Mutational analysis of a minibinder against a ribosomal protein acetyltransferase

The target was the [ribosomal protein bS18]-alanine N-acetyltransferase from Burkholderiales, an enzyme that acetylates the amino terminus of bS18.

Target sequence: MSLPATPQLRWSALRVDDLDALLAVENQCYSHPWTRGNFIDSMAMGYAMQLLWVDEALIGYFVAMQGVDELHLLNITVNPQHQRQGWAKVLLEQLRSWAVSVRAQAIWLEVRISNLRAQQIYLQFGFESVGLRKRYYPVSHVEREDAMVMRYLLPTTP

The site lay mainly on the target's strands, which presented nonpolar side chains (M65, L74, W108, V130, V149) among polar and charged ones (E70, H72, E110, R133). It extended to W34 in a loop and to the helical residues N38 and M45.

Starting binder, 64 residues: MKTIKEVYDFYIKNGKAPKNQEEFEKLFKELDKAFEEGKISEQTVIIALFLFVVMLIRNGLWEI

Modelled complex:
């Protein structure tokens, strides 16, 4: 019996064949998960999307909308079976690399004020709080909660 | 059903985004109504509102 090999990280774009695995994770993470159609729309729009795989397991993913000079992080998710192992930082590092490659000046996100773990992760990564949005989900079938708007400034180079 | 791109193009690129919190609240009601009528998805509403708040913060027009 050989020793276990070092886990191999693999990044991929979202393909239609991956949707079932991705939705299985998404549906475990949120009371109001993104739908299959939401992900299909994101694929059609060409958003910055990456899935992180370790061996054959989907570890997590992000979806960001690219604006003129910035990215808007719309969804960042770590598989519940793999949480609290530093994978959120790995996803954020990949997103930052993407932002640099497209010369974005900032990454924006919002996070529920009750989600202290995520806020701490974003602060430690270098995001800063820049505003508060009251009534985070004003649509009637979602409990309303305030959201913190955070921004990560990328280094400018001359 | 409108897509996120259609919302972005109409409101952000065409200068129709809310210019203050009062306009934001009015636009929120319009988007919520369109969602209730099945014309746009919940996710489109959530993302649109996020983008509008970012624009207002960036311009110094959003109160905490």
């Amino acid at each position: 019996m050989s020793l276990p090999a070092t886990p191999q990280l693999r990044w991929s774009a979202l393909r239609v064949d991956d949707l079932d695995a991705l939705l299985a994770v998404e549906n475990q993470c949120y009371s109001h998960p993104w739908t299959r159609g939401n992900f299909i729309d994101s694929m059609a729009m060409g958003y910055a999307m990456q899935l992180l795989w370790v061996d054959e397991a989907l570890i997590g993913y992000f979806v960001a909308m690219q604006g003129v000079d910035e990215l808007h992080l719309l969804n960042i998710t770590v598989n519940p079976q793999h949480q609290r192992q530093g994978w959120a930082k790995v996803l954020l590092e990949q997103l930052r690399s993407w932002a640099v490659s497209v010369r974005a000046q900032a990454i924006w996100l919002e996070v529920r004020i009750s989600n202290l773990r995520a806020q701490q992760i974003y602060l430690q990564f270098g995001f800063e709080s820049v505003g508060l949005r009251k009534r985070y989900y004003p649509v009637s079938h979602v409990e309303r909660e305030d959201a913190m708007v955070m921004r990560y400034l990328l280094p400018t180079t001359p | 059903m409108k897509t996120i791109k259609e919302v972005y193009d109409f409101y952000i690129k065409n200068g129709k985004a809310p210019k203050n919190q009062e306009e934001f609240e009015k636009l929120f009601k319009e988007l919520d109504k369109a969602f209730e009528e099945g014309k746009i998805s919940e996710q489109t509403v959530i993302i649109a509102l996020f983008l509008f708040v970012v624009m207002l913060i960036r311009n110094g027009l959003w109160e905490i």

Binder helix 3 supplied most of the starting interface, assisted by helices 1 and 2 and the C-terminal loop. All structures and outcomes came from computational prediction, and nothing was measured in a laboratory. Each step was made on the best design so far and compared with it, and mutations were carried forward only where stated.

1. F28→Q, in helix 2, was predicted to strengthen binding. The phenylalanine had rested against target P138, whereas glutamine only grazed target R135 and Y136. Binder F24 and I47 gained contacts with target R133 and W34, respectively, while helix 1 lost its packing against target Y47 and M65. The benefit may therefore have come from a shift in how the binder sat. Q28 was carried forward.

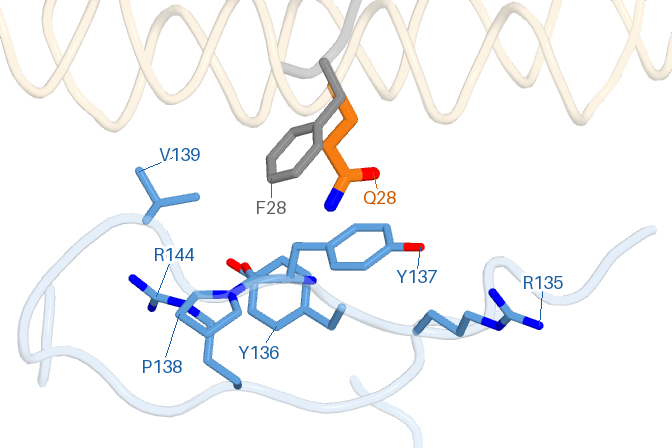
F28→Q, with the old side chain in gray, the new one in orange, and target residues including R135, Y136 and P138 in blue. Dashes in these pictures mark polar contacts in a single prediction; only those that persist from model to model count as bonds in the text.

2. With Q28→A + F50→T, in helices 2 and 3, the modelled interface deteriorated sharply. The binder could no longer be placed reliably. Binder Q28 had made only marginal contact, but F50 had lain against target H72, L74, W108, L109 and E110. Removal of that ring was the likelier cause, although the two mutations were not separated.

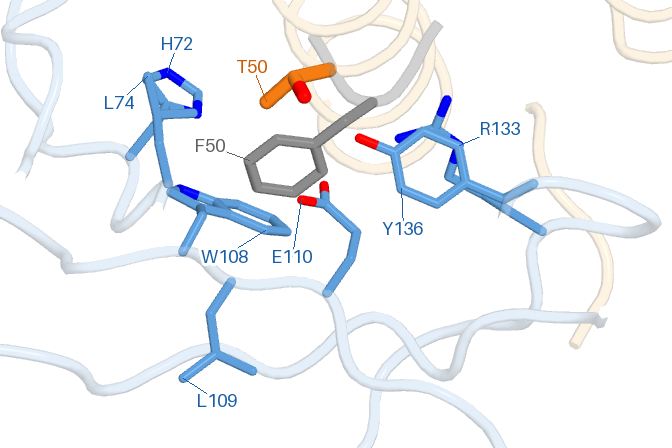
F50→T beside target H72, L74, W108, L109 and E110.

3. S41→T + V54→I, in the loop before helix 3 and in the helix itself, was predicted to impair binding severely. Binder S41 had brushed target N38, and V54 had sat against target H72 and W108. Each mutation added only one carbon, yet no dependable complex emerged. Crowding at position 54 was plausible, but an effect on the loop could not be excluded.

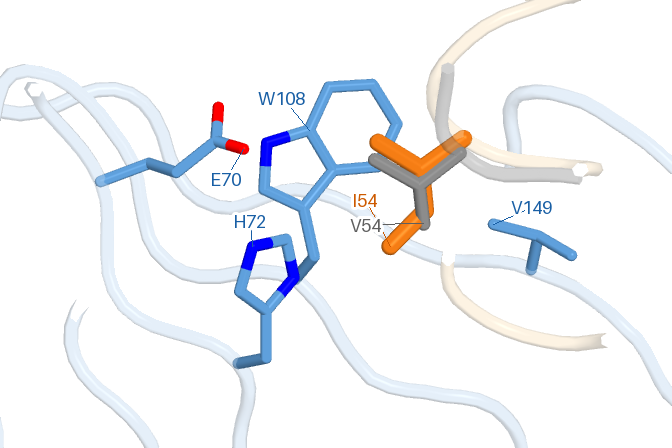
V54→I with target E70, H72, W108 and V149.

4. F50→H, in the middle of helix 3, was superior by the score. Histidine gave up the contact with target L74 but preserved those with H72, W108, L109 and E110, adding hydrogen bonds to H72 and E110. A flat ring bearing polar nitrogens appeared to suit this partly polar surface. Binder Q43 also gained a hydrogen bond to target N38, and binder V53 reached target V149, while binder K5 and I47 lost contact with target M45 and W34. H50 was retained.

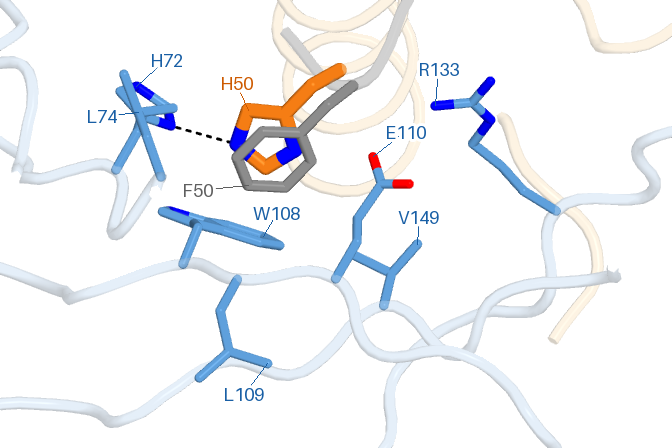
F50→H among target H72, L74, W108 and E110.

5. F24→E, in helix 2, was expected to hurt binding. The ring had lain against target R133, which glutamate scarcely reached despite its complementary charge. New polar contacts elsewhere, including a salt bridge between binder R58 and target D69, apparently did not make up for the lost packing.

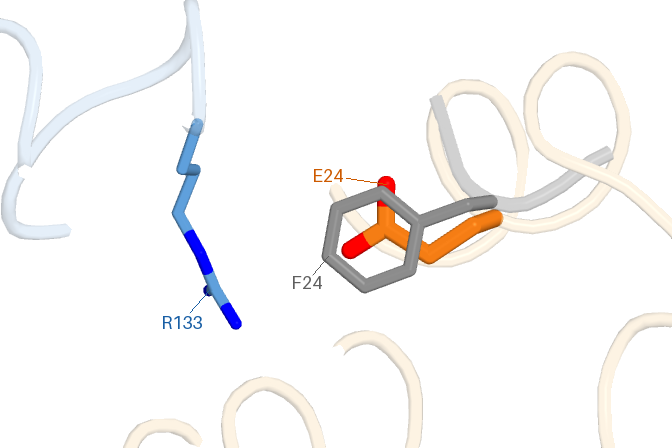
F24→E next to target R133.

6. R58→E, late in helix 3, was predicted to weaken binding. Arginine had formed a salt bridge with target E70, whereas glutamate simply leaned on target W108. Replacing an attractive charge pair with neighbouring acids probably accounted for the decline.

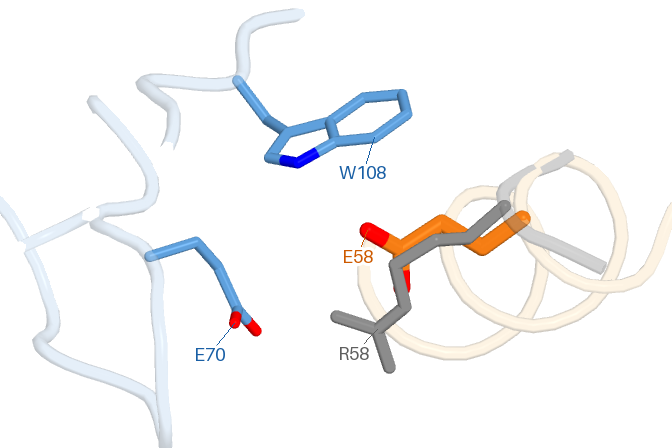
R58→E with target E70 and W108.

7. Q43→R + L51→D, both in helix 3, was far inferior by the score, and the binder's position became uncertain. Binder Q43 had contacted target W34 and N38, and binder L51 had covered target M65 and H72. Burying an aspartate in place of leucine would be costly, though the arginine may also have contributed.

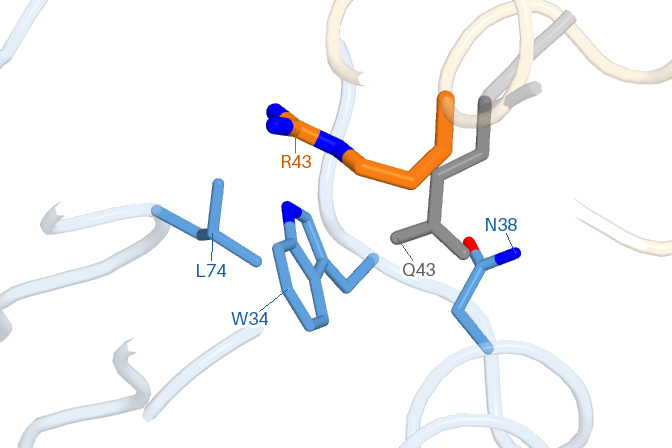
Q43→R near target W34, N38 and L74.

8. H50→V, in helix 3, was predicted to weaken binding greatly. No bound arrangement could be trusted. A short, branched valine could offer neither histidine's hydrogen bonds to target H72 and E110 nor the broad face shared by histidine and phenylalanine. Consistent with the threonine variant in step 2, this suggested that the position needed a ring.

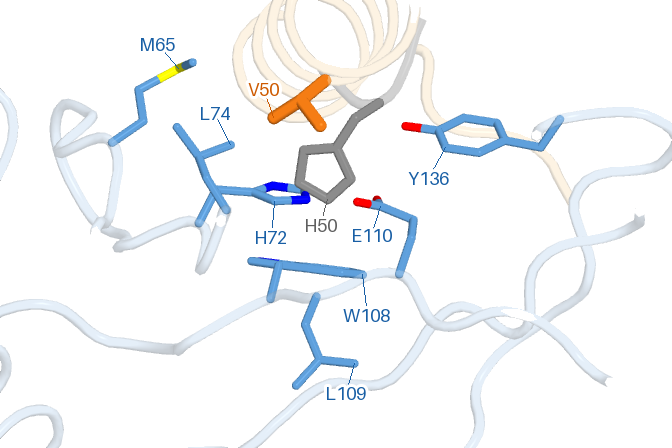
H50→V beside target H72, W108, L109 and E110.

9. After W62→F, in the C-terminal loop, the modelled interface deteriorated. Tryptophan had hydrogen-bonded to the backbone of target L132 and rested on R133. Phenylalanine, which lacks a side-chain donor, merely lay against L132, implying that the indole's NH group, its larger surface, or both were useful.

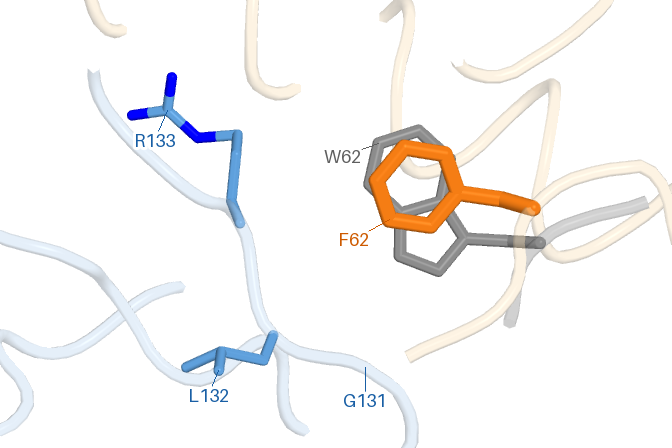
W62→F alongside target G131, L132 and R133.

10. V54→F, in helix 3, was expected to hurt binding substantially. The ring still touched target H72 and W108 and also reached E70. However, binder V53 parted from target V149, and the hydrogen bond to target N38 disappeared. The extra bulk may have pushed the helix out of its close fit.

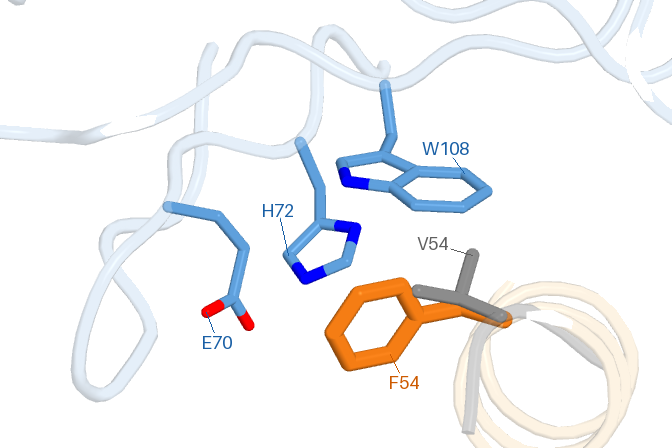
V54→F with target E70, H72 and W108.

11. Q43→L, early in helix 3, left predicted binding essentially unchanged. Leucine maintained the packing against target W34 and N38 without the hydrogen bond to N38, which suggested that this bond contributed little. The best design so far kept Q43.

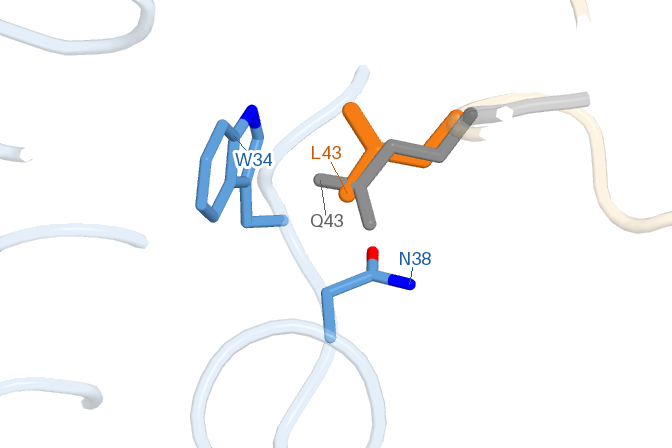
Q43→L beside target W34 and N38.

12. L49→E + I57→V, both in helix 3, was inferior by the score. Binder L49 had hardly touched target R133, whereas glutamate formed salt bridges with target R133 and R144. At binder position 57, valine still met target W108 and V130 but fell short of V149. Lost nonpolar packing may have outweighed the new charge pairs, although neither mutation was tested alone.

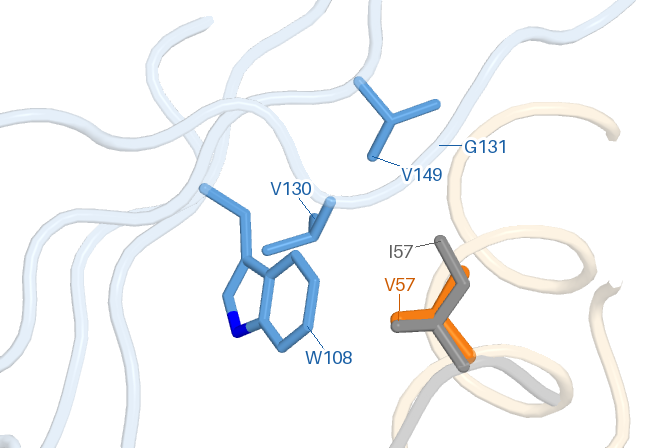
I57→V among target W108, V130, G131 and V149.

13. E42→P, at the start of helix 3, was predicted to impair binding markedly. Neither residue contacted the target consistently, and the loss of the seemingly dispensable hydrogen bond from binder Q43 to target N38 explained little. Proline may instead have altered the backbone at the entrance to the helix.

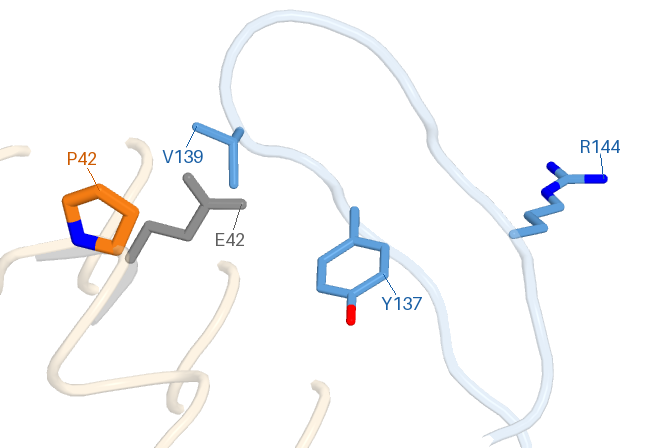
E42→P with target Y137, V139 and R144.

14. With Q43→Y, in helix 3, the modelled interface deteriorated greatly. Like leucine, tyrosine lay against target W34 and N38 without the hydrogen bond, so that loss alone was an unlikely cause. Its larger, rigid ring may have shifted the binder, as binder V53 lost target V149 while binder K5 and R58 gained contacts with target M45 and D69.

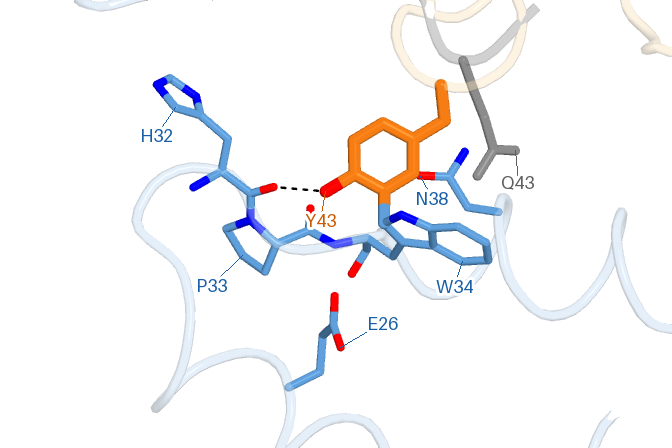
Q43→Y near target H32, P33, W34 and N38.

15. I4→P + R58→K, in helices 1 and 3, was predicted to improve binding. Isoleucine had only skimmed target Y47, whereas proline, often tolerated at the beginning of a helix, settled against target M45 together with binder T3. Lysine preserved the salt bridge to target E70 and added packing against W108. The hydrogen bond to target N38 and the contact of binder V53 with target V149 were lost. Either mutation could have produced the gain, and both were carried forward.

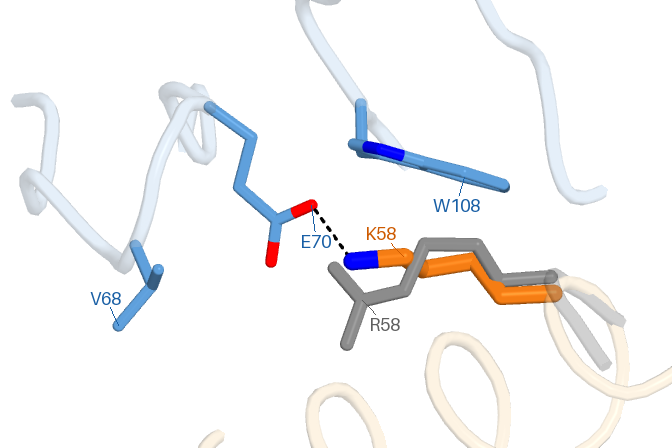
R58→K beside target V68, E70 and W108.

16. V54→K + I64→R, in helix 3 and at the C terminus, was far inferior by the score. The prediction yielded no credible placement of the binder. Binder I64 had been only loosely associated with target V130 and G131, so suspicion fell mainly on the long, charged lysine introduced against target H72 and W108, although its effect was not isolated.

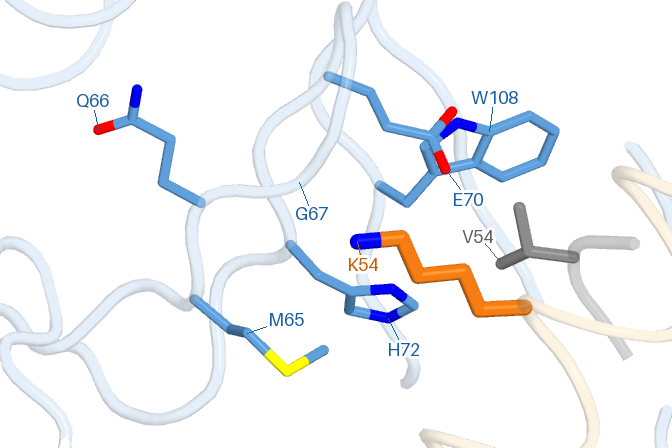
V54→K among target M65, E70, H72 and W108.

17. V53→W, in helix 3, was predicted to weaken binding. Valine had contacted target R133, and tryptophan additionally reached target E110, L132, A147, M148 and V149. These broader contacts did not explain the decline, though accommodating the indole may have strained the surrounding interface.

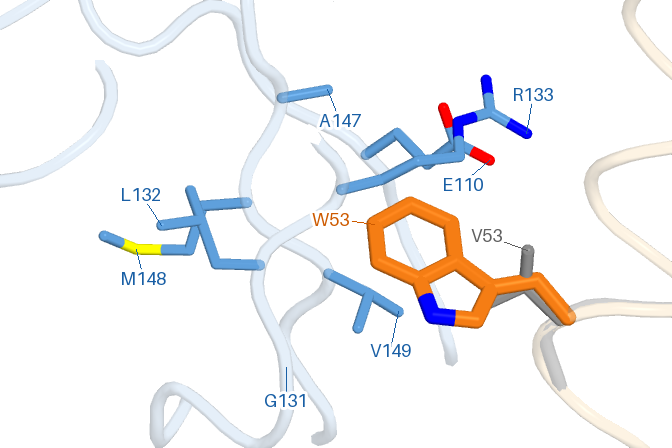
V53→W with target E110, L132, R133, A147, M148 and V149.

The best design overall was that of step 15, which carried I4→P + F28→Q + F50→H + R58→K. It was far superior to the starting design by the score, and its interface was predicted with confidence.

Final sequence: MKTPKEVYDFYIKNGKAPKNQEEFEKLQKELDKAFEEGKISEQTVIIALHLFVVMLIKNGLWEI

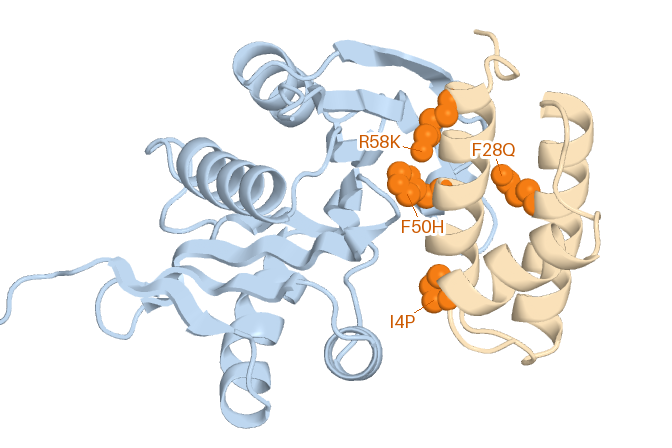
The final complex, with the target in pale blue, the binder in pale orange, and side chains that differ from the start as orange spheres.

Taken together, the predictions favored a binder that laid helix 3 closely across the target's strands. At binder position 50 they favored a ring, preferably histidine, able to hydrogen-bond to target H72 and E110. Aliphatic binder residues surrounded it: I47 against target L74, L51 against M65 and H72, V53 against R133, V54 against H72 and W108, and I57 against W108, V130 and V149. Binder position 58 was best given a positive charge to pair with target E70. At the margins, the preferred binder residues were tryptophan at 62 for the backbone of target L132, phenylalanine at 24 for target R133, glutamine over phenylalanine at 28, and glutamine or leucine at 43. Binder P4, against target M45, was supported only in combination with K58.

The predictions disfavored bulky aromatics at binder positions 43, 53 and 54, valine at 50, glutamate at 24 or 58, and proline at 42. Paired mutations also cautioned, less conclusively, against aspartate at 51, isoleucine or lysine at 54, and a shorter side chain at 57. In these models, additional contacts were no substitute for side chains whose size and polarity matched the site.